# Designing a nanobody against an HxlR family regulator

The target is a DNA-binding HxlR family transcriptional regulator from *Actinoplanes campanulatus*.

Target sequence: MATDILRRVGEKWSVLLLAVLQHGPRSFNQLDRTVEGLSRRILTRTLRALEGDGLISRRPAGDRMEYALTDLGRSLLPLIVAIGEWAFEHAPQIEAARQRGGVR

Starting nanobody, numbered sequentially: QVQLVESGGGLVQAGGSLRLSCAASGRTSSIPTVGWFRQAPGKEREFVAAISIPYDFKYYADSVKGRFTISRDNAKNTVYLQMNSLKPEDTAVYYCAAKGRWSLDFTDESLYNYWGQGTQVTVSS

The predicted pose of the binder on its target:
Amino acid sequence: MATDILRRVGEKWSVLLLAVLQHGPRSFNQLDRTVEGLSRRILTRTLRALEGDGLISRRPAGDRMEYALTDLGRSLLPLIVAIGEWAFEHAPQIEAARQRGGVR
Amino acid sequence: QVQLVESGGGLVQAGGSLRLSCAASGRTSSIPTVGWFRQAPGKEREFVAAISIPYDFKYYADSVKGRFTISRDNAKNTVYLQMNSLKPEDTAVYYCAAKGRWSLDFTDESLYNYWGQGTQVTVSS
Repeated sequence: MATDILRRVGEKWSVLLLAVLQHGPRSFNQLDRTVEGLSRRILTRTLRALEGDGLISRRPAGDRMEYALTDLGRSLLPLIVAIGEWAFEHAPQIEAARQRGGVR
Repeated sequence: QVQLVESGGGLVQAGGSLRLSCAASGRTSSIPTVGWFRQAPGKEREFVAAISIPYDFKYYADSVKGRFTISRDNAKNTVYLQMNSLKPEDTAVYYCAAKGRWSLDFTDESLYNYWGQGTQVTVSS
């Protein structure tokens, strides 16, 4: 469902794993070593969800399996970046609105 | 427009710990990402760790994962690199760097617009 994909772009770990994979395929252990604060259990669930959405694929690499972005997953990255750029560009405006709310 | 000043470097025995600080001043609201790079003698500068908004992503080079921890104190505009279980191969000049634009590529030093002068870390065996 389209709403499931929108949920993925709001999930910290999904976004970070896609970002890591833009640099090329990674094994499970390489991803585990790269991403702080992500337990192996949550890593497994997140990878399976991303694979189930068709955003990443599993493939053999010697004696181990590795994960890679699919064409679909790669096409999603610029959209995630655009949302992040919008958020950053408008952070001063958002902060100013918070200041008008009485927070110093 | 943004100035970065590193501190906390020094000499430490293998297995020891150091905490580096990167104090930012100027238009700090314009820096979404702060990263640490290092350059050992005779080697190219390499990525170490980064922390980025909006998700507070923390991203580490394989060689330091589990030993180094990056963190941020927004009130002080300061990013920290806690380095534990130091090894002689961690000996390098450590640079703090900042990006002026948000992106999902944390390791490419060409995307970092602001750089500190560096602080020496020496790990003796």

All structures and outcomes here are computed predictions, not laboratory measurements.

## CDR2 and the surface around target Phe88

Step 1, I31M/Y59M/R101H, leaves predicted affinity essentially unchanged, so the starting design remains the current lead. Met59 covers target Val20 and Thr34 as tyrosine did, and position 31 still just grazes target Phe88. His101 gives up arginine's salt bridge to target Glu85, and binder Lys58 loses its bridge to target Glu36. New contacts, including a hydrogen bond from binder Asp105 to target His23, may compensate.

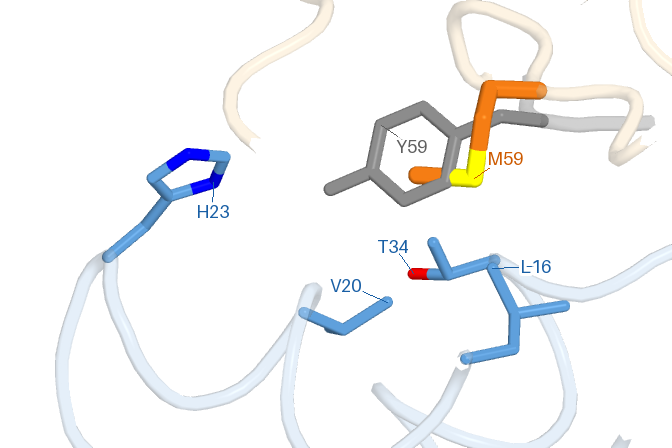
Y59M near target Val20 and Thr34, with the old side chain gray, the new one orange and target residues blue. In every panel, a dashed line is a polar contact in that particular model; the description keeps to bonds found in a majority of the models.

Step 2, S30M/P54S, is predicted to boost binding and becomes the current lead. In CDR1, Met30 rests against target Phe88, which serine hardly reached. Position 54 has no steady contact either way, but removing proline may relax CDR2: binder Tyr55 gains a backbone hydrogen bond to target Lys12, and binder Phe57 reaches target Val35. Either mutation could be responsible.

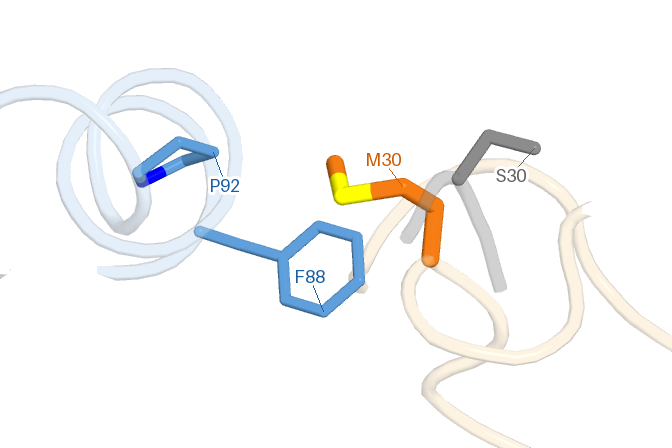
S30M beside target Phe88 and Pro92.

With S54V/W102F in step 3, predicted affinity falls, and the pair is dropped. Val54 gains contact with target Phe88, while CDR3's Phe102 loses it, keeping only target Val81, Gly84 and Glu85. Tryptophan's larger ring may span this helical surface better.

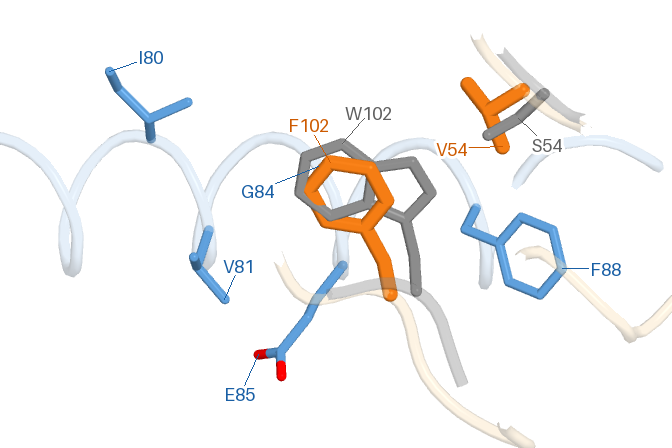
W102F and S54V with target Val81, Gly84, Glu85 and Phe88.

Step 4, Y55K/G100L, comes out behind in the prediction and is discarded. Binder Tyr55 lay against target Val15 and Leu16 and made the backbone hydrogen bond to target Lys12; Lys55 holds no steady contact. Trading a ring for a positive charge near another lysine is a plausible cause. Leu100, like glycine, only brushes target Phe88.

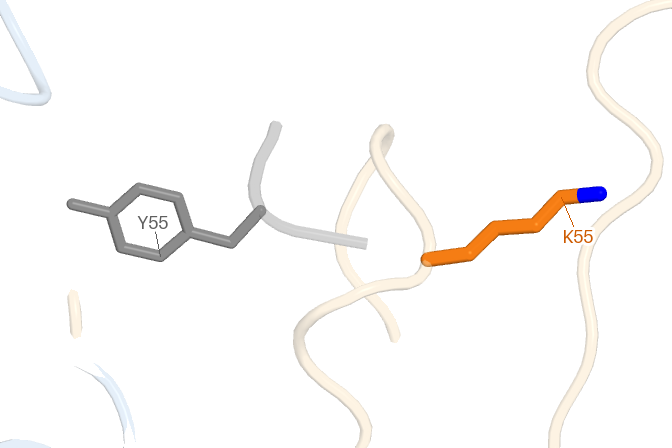
Y55K, with the old binder laid onto the new pose and no target residue close enough to draw.

M30S/S52F/K58R, step 5, gives a predicted gain and takes over as the current lead. Restoring Ser30 gives up the packing on target Phe88, so methionine is evidently dispensable here. Phe52 just reaches target Leu16, and Arg58 skims target Thr34, much as lysine did. The clearest addition is indirect, a hydrogen bond from binder Tyr59 to target Arg26, and no single mutation can be credited.

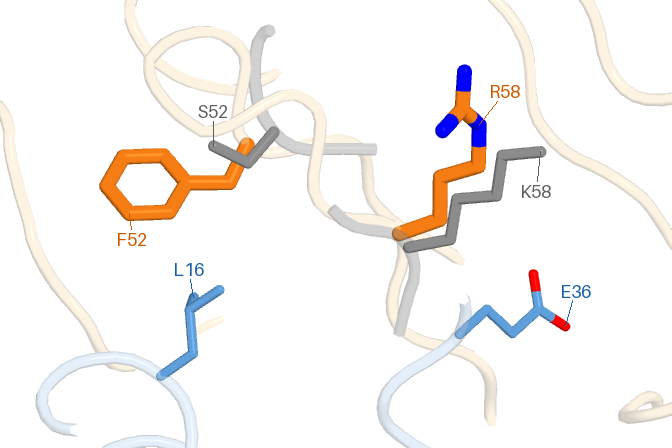
K58R and S52F with target Leu16 and Glu36.

## CDR1 and CDR3 along the target's helices

In step 6, S29I/F106N is predicted to diminish binding sharply and is not kept. Ile29 only grazes target Phe88 and Pro92. Asn106 loses phenylalanine's light contacts with target Ala19 and His23, and binder Tyr59 lets go of target His23, Arg26 and Thr34. The ring at 106 may therefore support neighboring binder residues.

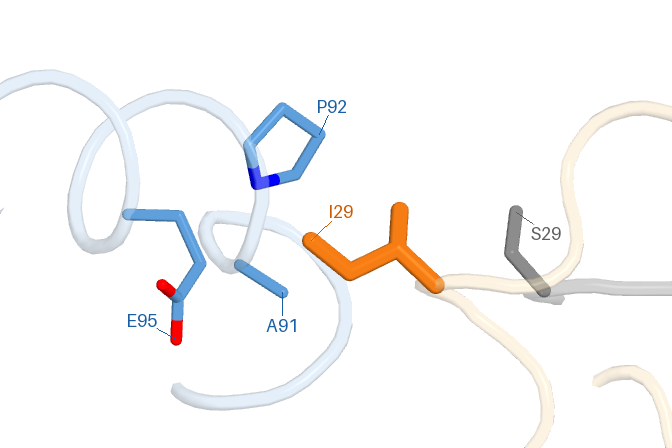
S29I near target Ala91, Pro92 and Glu95.

Step 7, P32A/V34M, is predicted to be tolerated, with no change of lead. Ala32 sits against target Phe88 as proline did, suggesting that a small side chain suffices. Binder position 34 makes no steady target contact as valine or methionine.

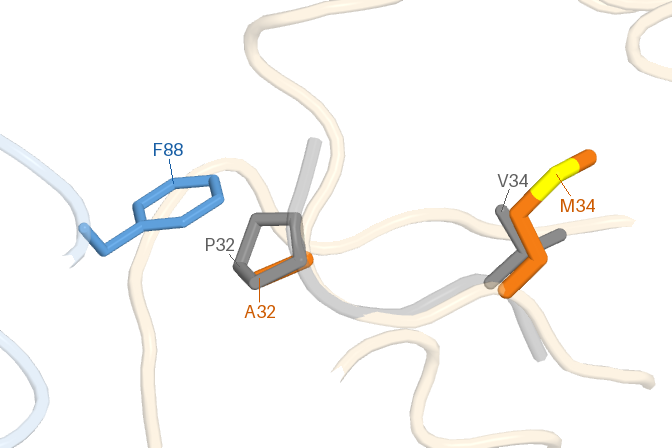
P32A and V34M with target Phe88.

Step 8 brings F52Y/W102F and a large predicted loss, so the lead stands. Tyr52 still just brushes target Leu16, and Phe102 reaches the same target residues as tryptophan, this time including Phe88. Binder Tyr55 slips off target Val15, but the contacts hardly explain so large a drop.

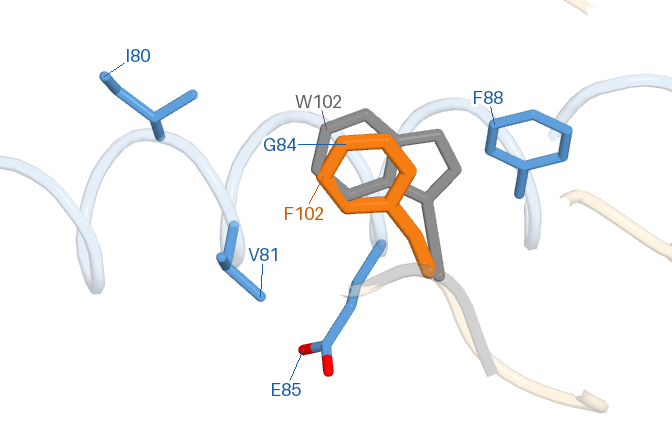
W102F facing target Val81, Gly84, Glu85 and Phe88.

For S30L/D105L/F106Y in step 9, predicted affinity falls steeply, and none is retained. Leu30 stays marginal at target Phe88. Leu105 lies against target Gln22, whereas aspartate met His23, and Tyr106 presses on target Val20 and His23. Meanwhile, binder Tyr55 loses target Val15 and Leu16, and binder Tyr59 loses target His23. The new CDR3 packing may come at CDR2's expense.

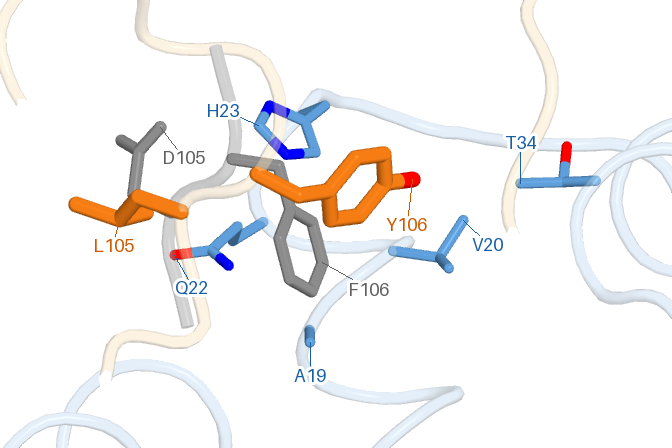
F106Y and D105L near target Val20, Gln22 and His23.

Step 10, P32A/K99Q, comes out ahead in the prediction and is adopted as the current lead. Ala32 keeps the contact with target Phe88, and CDR3 position 99 has no steady target contact before or after. Because P32A was neutral alongside V34M, K99Q is the likelier contributor, perhaps through charge or loop shape. It is never tried alone, and the contacts offer no explanation.

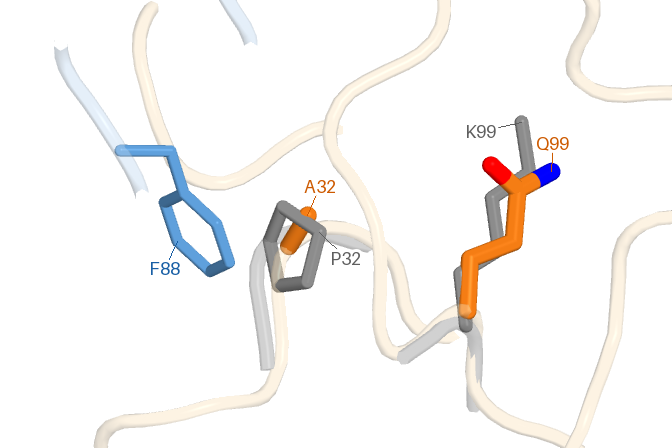
P32A and K99Q with target Phe88.

## The CDR1 edge and the aromatic contacts

S29E/S30D in step 11 makes no appreciable difference to predicted affinity and is not carried forward. Both acidic side chains merely skim target Phe88, as the serines did, so their charges probably remain in solvent.

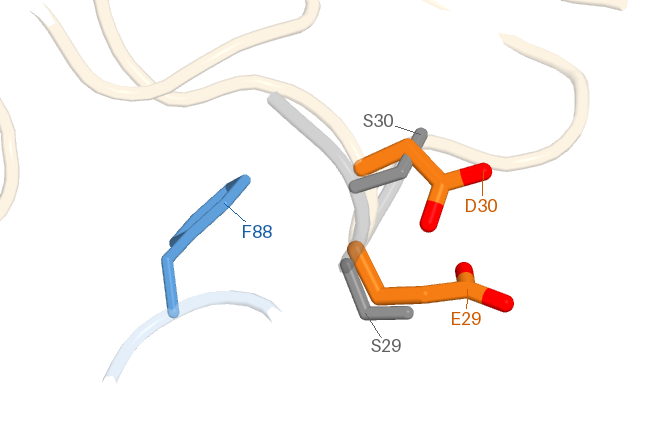
S29E and S30D near target Phe88.

Step 12, Y59W/W102F, is predicted to be damaging and is set aside. Trp59 keeps target His23 and Thr34 and adds Val20, but loses tyrosine's hydrogen bond to target Arg26. Phe102 retains tryptophan's partners with a smaller ring. The lost bond, the reduced surface or both could account for the result.

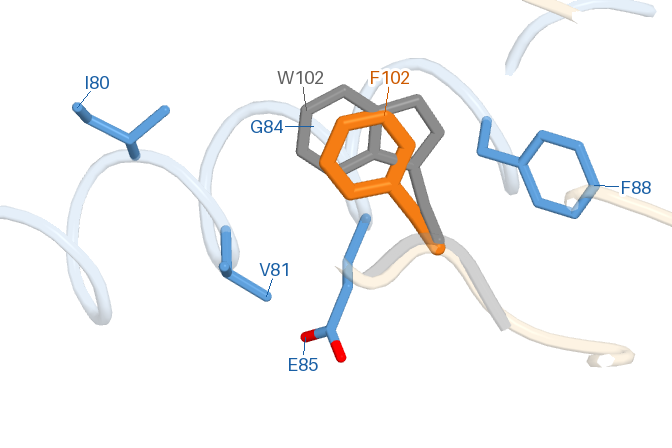
W102F against target Val81, Gly84, Glu85 and Phe88.

Step 13, S29D/S30G, comes out level in the prediction, leaving the lead in place. Both positions still only brush target Phe88. Even removing the side chain at binder position 30 seems to matter little, which fits a place at the rim of the interface.

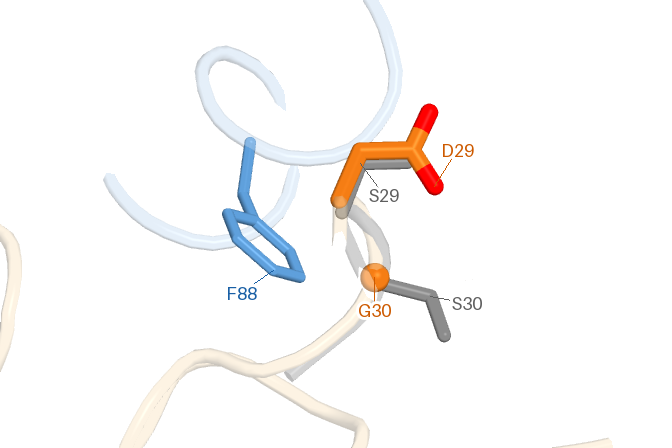
S29D and S30G near target Phe88.

## CDR3 and the hydrophobic patch

Step 14, A32W/L104F, produces a large predicted loss and is rejected. Binder Leu104 nestled among target Val15, Ala19, Ile80 and Val81, with a backbone hydrogen bond to target Gln22, while binder Ala32 met target Phe88. The variant cannot be placed on the target with confidence, so its contacts are unknown. Crowding by either larger ring is a reasonable guess.

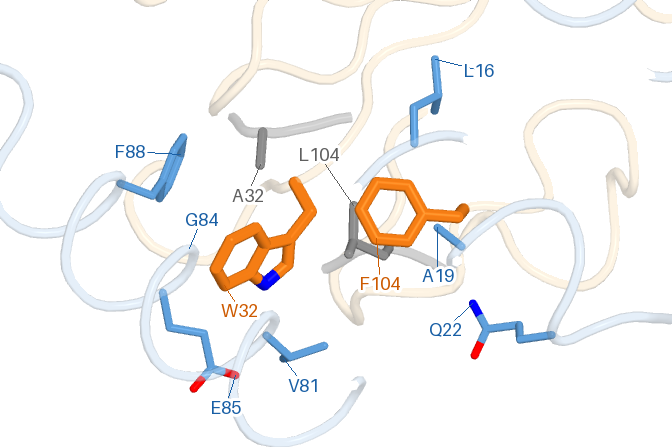
L104F and A32W with target Ala19, Gln22, Val81 and Phe88.

With A32I/L104V in step 15, predicted affinity again drops sharply, and the lead is unchanged. No reliable binding pose emerges here either. Valine may be too short to fill leucine's site, or branched isoleucine may crowd target Phe88. Both positions change together in these two steps, so their effects cannot be separated.

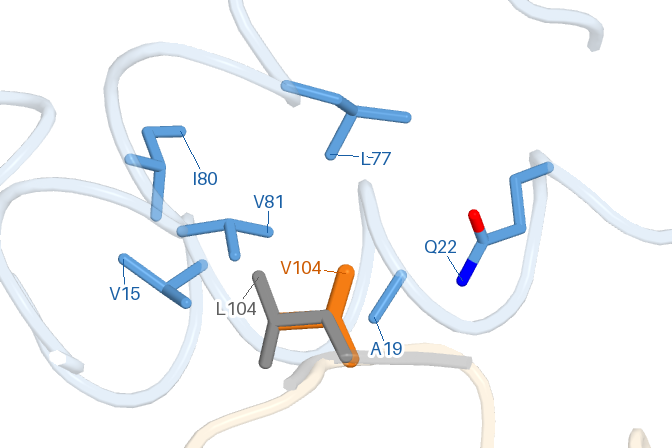
L104V among target Val15, Ala19, Ile80 and Val81.

Step 16, R58K/W102F, lands far behind in the prediction and is not adopted. Lys58 leans on target Glu36, which arginine only grazed, and Phe102 keeps tryptophan's partners. However, binder Tyr55 loses target Val15 and binder Leu104 loses target Ile80, suggesting a looser fit across the hydrophobic surface.

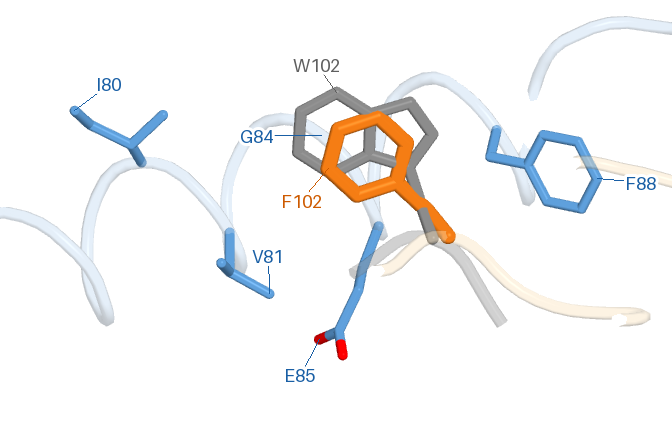
W102F alongside target Ile80, Val81, Gly84, Glu85 and Phe88.

## What this target wants

The best design overall is the one from step 10, carrying P32A/S52F/P54S/K58R/K99Q. Its modelled interface is confident, and it is predicted to bind far better than the starting nanobody.

Final sequence: QVQLVESGGGLVQAGGSLRLSCAASGRTSSIATVGWFRQAPGKEREFVAAIFISYDFRYYADSVKGRFTISRDNAKNTVYLQMNSLKPEDTAVYYCAAQGRWSLDFTDESLYNYWGQGTQVTVSS

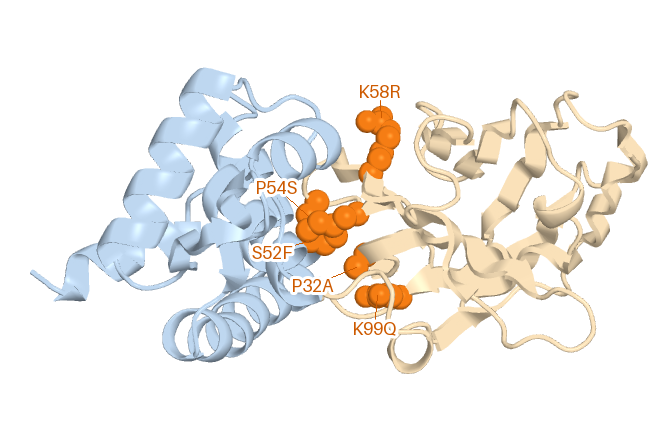
The final complex, with the target pale blue, the binder pale orange and side chains that differ from the start as orange spheres.

The predictions favor a hydrophobic core in CDR3, with binder Leu104 among target Val15, Ala19, Ile80 and Val81, and binder Trp102 across target Val81, Gly84, Glu85 and Phe88. Every variant containing W102F falls behind in the prediction, although each carries a second mutation.

In CDR2 they favor aromatics: Tyr55 on target Lys12, Val15 and Leu16, Phe57 on target Leu16, Val20 and Val35, and Tyr59 on target His23 and Thr34, hydrogen-bonded to Arg26. Binder framework residue Lys65 adds a hydrogen bond to the backbone of target Arg33 and a salt bridge with target Glu36.

The predictions also favor a small residue at binder position 32, while positions 29 and 30 accept small or acidic ones. They argue against lysine at 55, replacing Phe106 and resizing Leu104, though all of that evidence comes from combined mutations. A new contact appears to be worth little if it loosens this core.